# An antibody Fv against a Streptomyces helix-turn-helix protein

The surface covered by the antibody was a largely helical patch of a Streptomyces helix-turn-helix domain-containing protein, where arginines lay among tyrosine, methionine and leucine side chains.

Target sequence: MSGWIRQLRLERAREQLADPARSDVPVHLVAVRAGFEHHPVFTRAFRSAYGMSARDYRRRALLQETGTDRQTTVDSASTRRRPLPGG

Starting Fv: VH: QVQLQQSGPELVRPGASVKISCKASGYDITKAETNWVKQRPGQGLEWIGWILPRLNEIKYNEKFKGKATLTVDKSSSTAFMQLSSLTSEDSAVYFCATLTKRDGRYWGQGTTVTVSS VL: DIVMTQAAFSNPVTLGTSASISCRSSKSVVFFNGINLLYWYLQRPGQSPQLLIYRASNRASGVPDRFSGSGSGTDFALRISRVEAEDVGVYYCGQDLESTLTFGTGTKLELK

All structures and binding outcomes here were computed, and none was tested at the bench. Numbering is sequential along each chain. Binder residues are marked VH or VL, and unmarked residues belong to the target. Each trial modified the reference, meaning the best design so far.

## The loops around R59 and R60

Trial 1 made two VL substitutions, F to V at position 31 and L to D at position 101. The phenylalanine had rested against M52, Y57, R60 and A61, while the leucine grazed R59. Computed binding went down. In a shifted pose, valine reached only M52 and aspartate had no steady partner. The smaller side chain probably left the patch underfilled, although either substitution could have contributed.

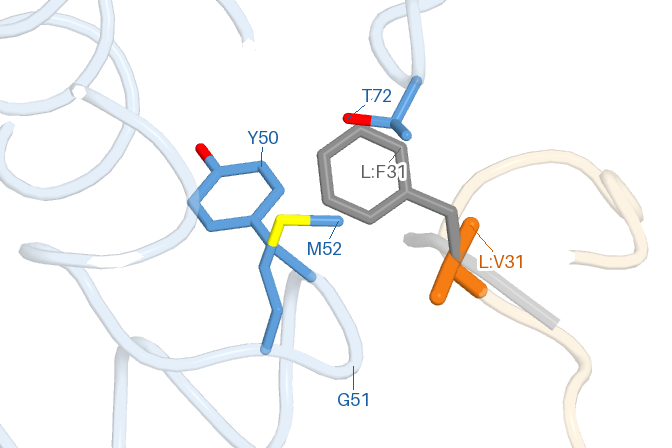
VL F to V at position 31 near Y50 and M52, with the old side chain gray, the new one orange and target residues blue. Here and below, any dashes link polar atoms that lie close in one sampled model; the description keeps to bonds found in a majority of the models.

Trial 2 changed VH E to M at position 33 and L to E at position 99. Both original residues had touched L63, and the glutamate formed a salt bridge with R59. The variant was a far poorer predicted binder. It could not be placed reliably on the target, but removing an arginine's charge partner and putting a charge beside a leucine were both plausible costs.

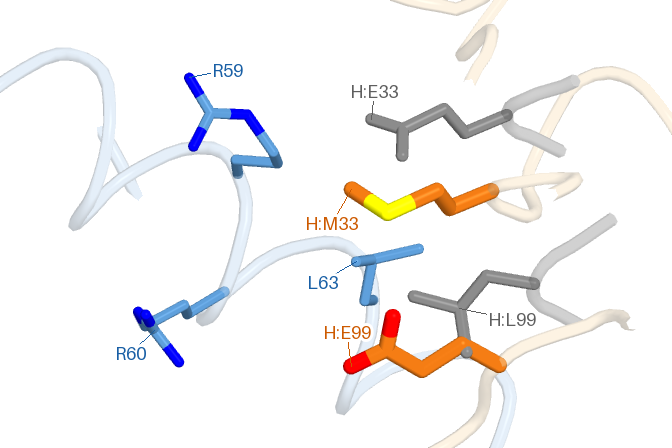
VH E to M at position 33 and L to E at position 99, with R59, R60 and L63.

Trial 3 combined three VL substitutions: F to P at position 32, S to D at position 99 and L to Q at position 101. The phenylalanine had contacted R14, Y50 and Y57, the serine had hydrogen-bonded to D56, and the leucine had brushed R59. The calculation disfavored the set. The pose moved, with proline against Y50, M52 and Y57 and glutamine making no lasting contact. The new aspartate sat against D56, suggesting repulsion as one cause.

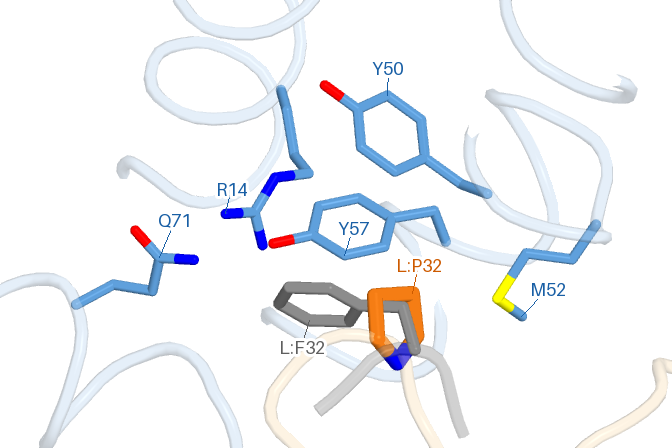
VL F to P at position 32, with R14, Y50, M52 and Y57.

Trial 4 changed VH D to T at position 103, along with VL Y to F at position 39 and S to D at position 99. The original aspartate had no steady contact, whereas the tyrosine and serine hydrogen-bonded to R60 and D56, respectively. Computed binding fell sharply. No dependable pose emerged, though the loss of both hydroxyl groups offered a possible explanation.

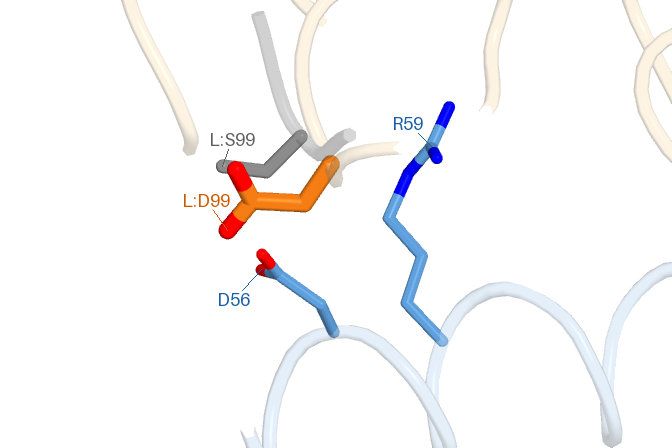
VL S to D at position 99, overlaid on the reference pose beside D56 and R59.

Trial 5 changed VH W to D at position 50 and E to D at position 57. The tryptophan had lain against R59, and the glutamate had formed a salt bridge with the target's R55. This pair was predicted to be very harmful, and its pose was uncertain. Aspartate may have been too small to replace the broad ring or to match glutamate's reach.

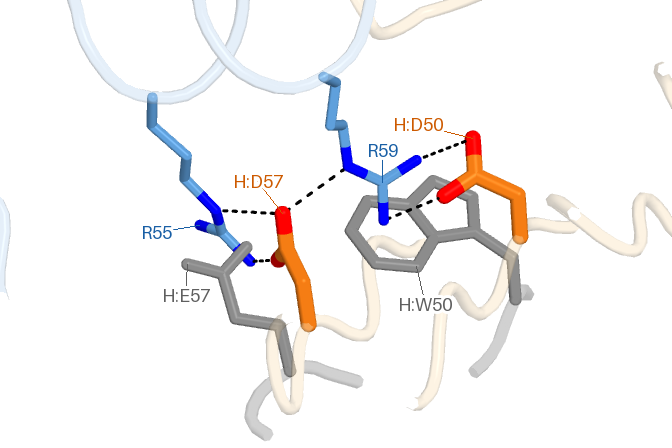
VH W to D at position 50 and E to D at position 57, with the target's R55 and R59.

Trial 6 changed VL F to D at position 31 and Y to F at position 39. The original phenylalanine had covered M52, Y57, R60 and A61, and the tyrosine had hydrogen-bonded to R60. The calculation strongly disfavored the variant and gave no trustworthy pose. A charge on a largely nonpolar patch, the missing hydroxyl, or both could have been responsible.

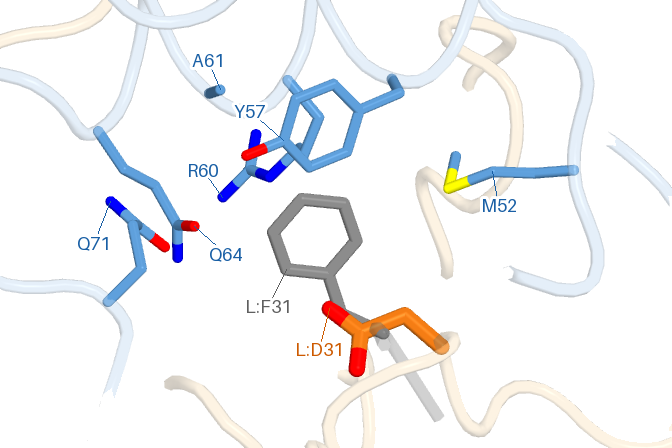
VL F to D at position 31, overlaid on the reference pose near M52, Y57, R60 and A61.

Trial 7 replaced three leucines: VH L to M at position 52, VH L to F at position 55 and VL L to N at position 37. The first had grazed R59 and L63, the second had nestled among S23, R58, R59 and L62, and the third had leaned on R60. The set was predicted to diminish binding greatly. Without a reliable pose, crowding by the phenylalanine and lost nonpolar contact with R60 remained conjectures.

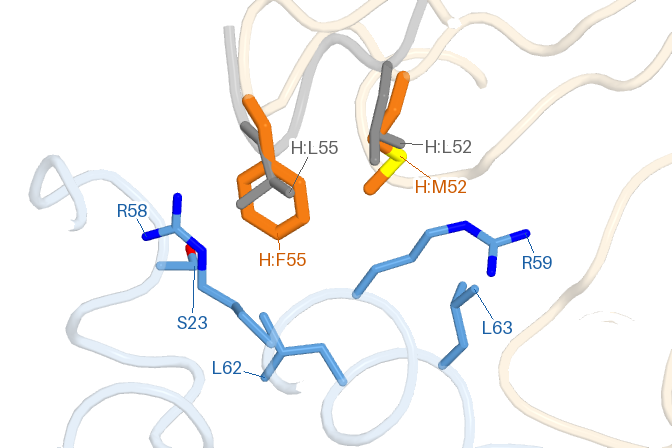
VH L to M at position 52 and L to F at position 55, with S23, R58, R59, L62 and L63.

Trial 8 changed only VL D to G at position 96, removing a carboxylate that had formed salt bridges with R59 and R60. The result was a poorer predicted binder. The Fv shifted, and the glycine and VL E98 made backbone hydrogen bonds with R60, while VL L37, VL L97 and VL S99 lost contacts. The aspartate probably both balanced the arginines' charge and positioned its neighbors.

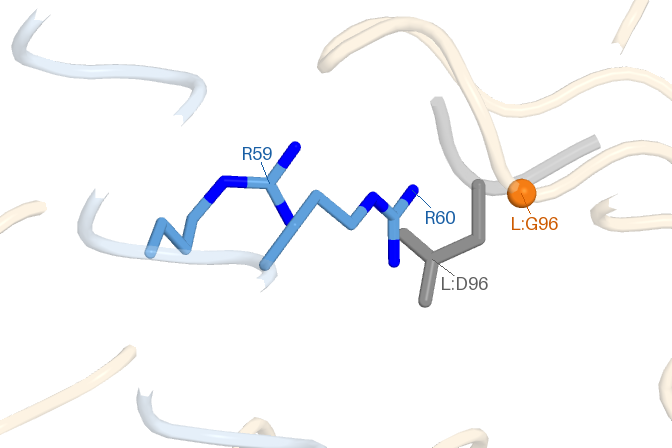
VL D to G at position 96, with R59 and R60.

## The first VL loop and its surroundings

Trial 9 changed VH R to V at position 102, with VL F to D at position 32 and L to S at position 37. The arginine had lacked a steady partner, the phenylalanine had touched R14, Y50 and Y57, and the leucine had met R60. Computed binding declined. The pose was unresolved, but small polar groups may have been poor replacements for the two nonpolar VL side chains.

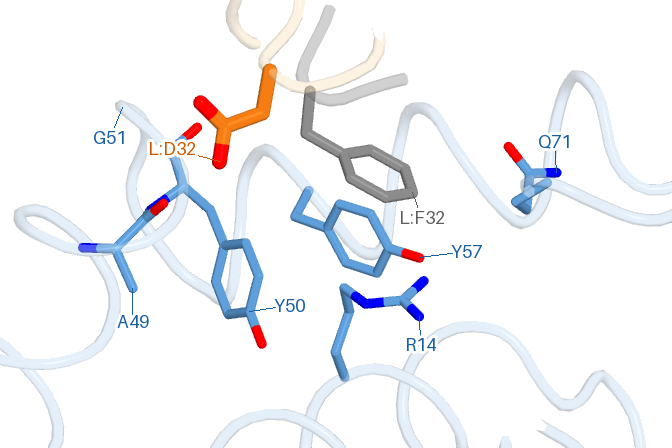
VL F to D at position 32, overlaid on the reference pose near R14, Y50 and Y57.

Trial 10 changed VL L to V at position 37, where leucine had rested on R60. This substitution was predicted to boost binding, and the variant became the reference. Valine kept that contact, while a shift in pose brought VL N33 against L84. A shorter side chain that remained nonpolar may have let the loop settle more favorably.

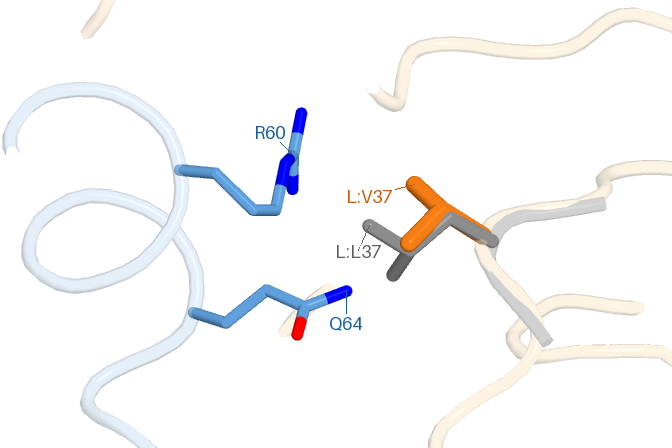
VL L to V at position 37, overlaid in the new pose beside R60 and Q64.

Trial 11 changed VL Y to W at position 54, a framework site with no persistent target contact. Computed binding was essentially unchanged, and the reference kept its tyrosine. Although the pose moved, tryptophan also found no steady partner, which probably explained why the exchange appeared harmless.

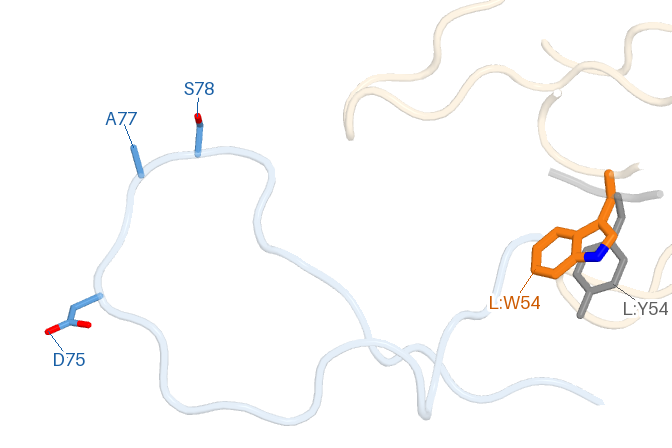
VL Y to W at position 54, with D75, A77 and S78.

Trial 12 combined VH P to L at position 53 with VL F to P at position 32 and I to D at position 35. The original proline had made no steady contact, the phenylalanine had met R14, Y50 and Y57, and the isoleucine had skimmed Q64. The calculation favored the combination, and all three substitutions entered the reference.

In the adjusted pose, VL D35 hydrogen-bonded to Q64, VL P32 lay against Y50, M52 and Y57, and VH L53 had no stable contact. R60 gained a salt bridge with VH D103 and recovered its hydrogen bond with VL Y39, but lost a backbone hydrogen bond with VL D96. A polar partner for Q64 plausibly helped, though its effect was not isolated. The same VL proline had appeared in trial 3, showing how a combination could obscure the value of its members.

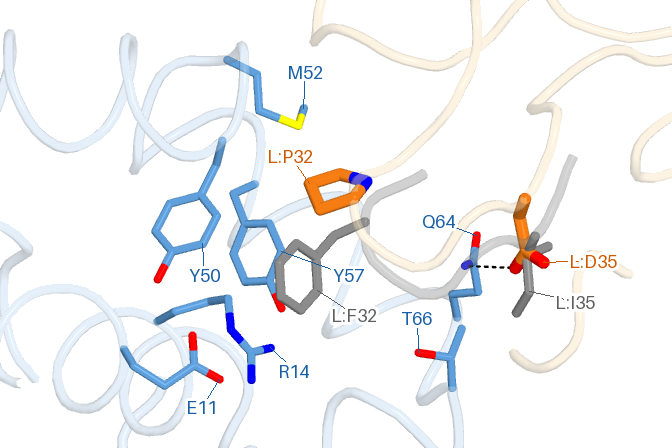
VL F to P at position 32 and I to D at position 35, with Y50, M52, Y57 and Q64.

## The target segment from L62 to T66

Trial 13 changed VH R to Y at position 54 and VL D to L at position 35. The arginine had lightly touched S23 and L62, and the aspartate had hydrogen-bonded to Q64. The pair was predicted to be harmful. Tyrosine made fuller contact with S23 and L62, but leucine merely brushed Q64. Losing the hydrogen bond may have outweighed the added packing.

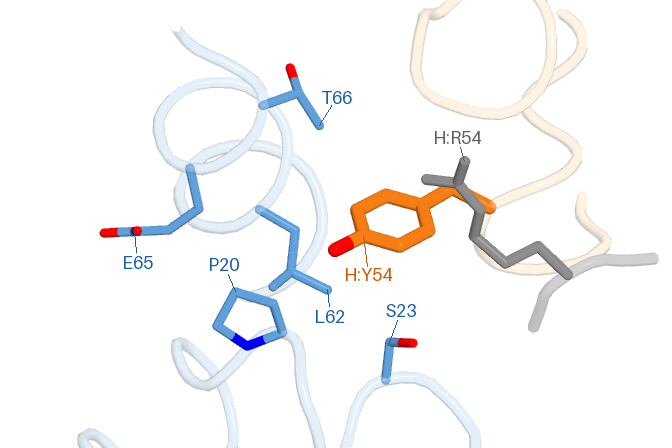
VH R to Y at position 54, with S23, L62 and E65.

Trial 14 changed VH L to R at position 55 and R to D at position 102. The leucine had contacted S23, R58, R59 and L62, while the old arginine had no regular partner. Computed binding went up, and this variant became the reference.

The pose shifted, with VH R55 still touching S23 and L62. VH D102 formed a backbone-to-backbone hydrogen bond with E65, despite their like charges. Nearby, VH T100 met T66, and VH K101 lay against R60 and hydrogen-bonded to the backbone of A61. These gains in the third VH loop probably offset the loss of the VH L99 contact with L63 and the VH D103 salt bridge with R60, although neither substitution was tested alone.

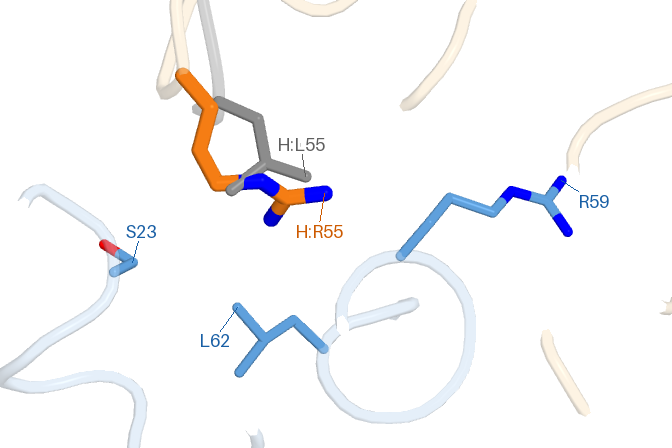
VH L to R at position 55, overlaid in the new pose with S23, R59 and L62.

Trial 15 changed VH D to Q at position 102 and VL L to I at position 101. The aspartate had paired with the backbone of E65, and the leucine had just reached R59. The variant was a poorer predicted binder. Isoleucine kept the faint contact, but glutamine only grazed Q64. As the pose moved, VH T100 left T66 and VH K101 left A61, suggesting that the arrangement of this loop mattered.

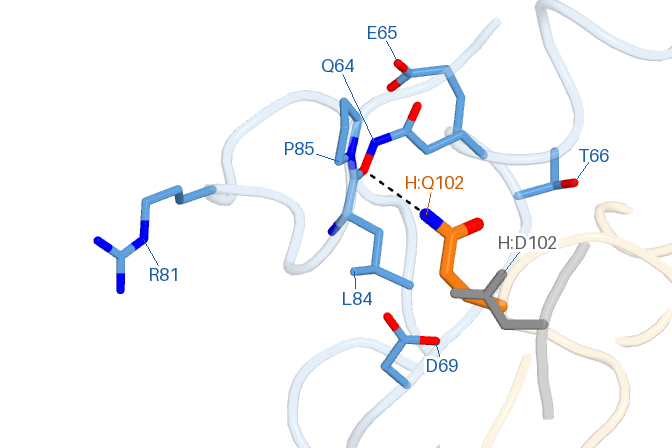
VH D to Q at position 102, with Q64, E65 and T66.

Trial 16 changed VH D to N at positions 102 and 103, and VL K to I at position 27. The first aspartate had made the backbone bond with E65, the second had brushed E65 and T66, and the lysine had grazed G51. Together they were predicted to diminish binding. VH N102 scarcely reached E65, and the other new residues had no steady partners. In the altered pose, VL E98 gained a salt bridge with R47, but VH K101 lost R60 and A61. Relieving the repulsion with E65 apparently did not repay the lost loop contacts.

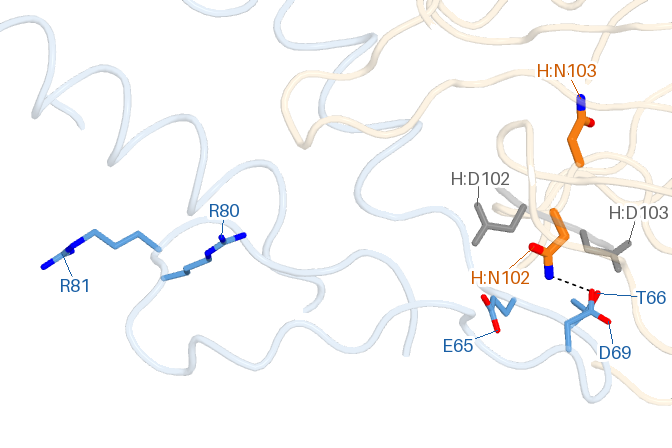
VH D to N at positions 102 and 103, with E65, T66 and D69.

## The interface as a whole

The best design came from trial 14 and was a far better predicted binder than the starting Fv. It carried VH L53, VH R55 and VH D102, together with VL P32, VL D35 and VL V37.

Final Fv: VH: QVQLQQSGPELVRPGASVKISCKASGYDITKAETNWVKQRPGQGLEWIGWILLRRNEIKYNEKFKGKATLTVDKSSSTAFMQLSSLTSEDSAVYFCATLTKDDGRYWGQGTTVTVSS VL: DIVMTQAAFSNPVTLGTSASISCRSSKSVVFPNGDNVLYWYLQRPGQSPQLLIYRASNRASGVPDRFSGSGSGTDFALRISRVEAEDVGVYYCGQDLESTLTFGTGTKLELK

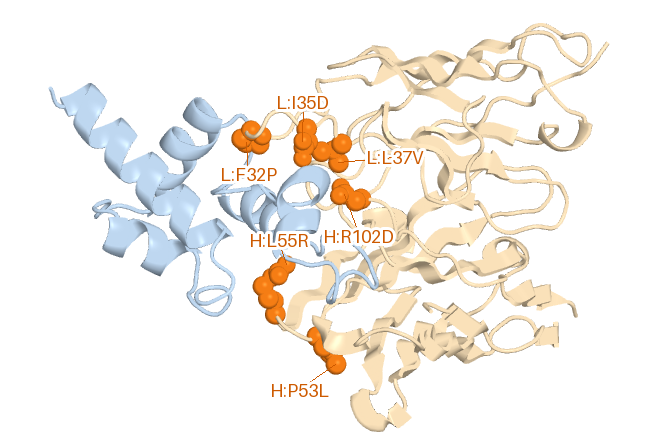
The final complex, with the target pale blue, the binder pale orange and side chains that differ from the start as orange spheres.

The predictions favored a binder organized around R59 and R60. Acidic VH E33 and VL D96 and aromatic VH W50 surrounded R59, while R60 met the hydroxyl of VL Y39 and the compact, nonpolar VL V37. The patch around M52 and Y57 suited an aromatic ring at VL position 31 and accepted proline next to it. Along A61 to T66, the favored arrangement used VH T100, VH K101 and VH D102, partly through backbone hydrogen bonds. Designs with aspartate at VH position 102 and VL position 35 fared better than the alternatives tried.

The calculation disfavored removing the acidic partners of R59, replacing contacting aromatic rings with small or charged groups, losing the VL Y39 hydroxyl, and placing an acid at VL position 99 beside D56. Among these preferences, only those at VL positions 37 and 96 rested on single substitutions, and the rest were inferred from combinations and modelled contacts.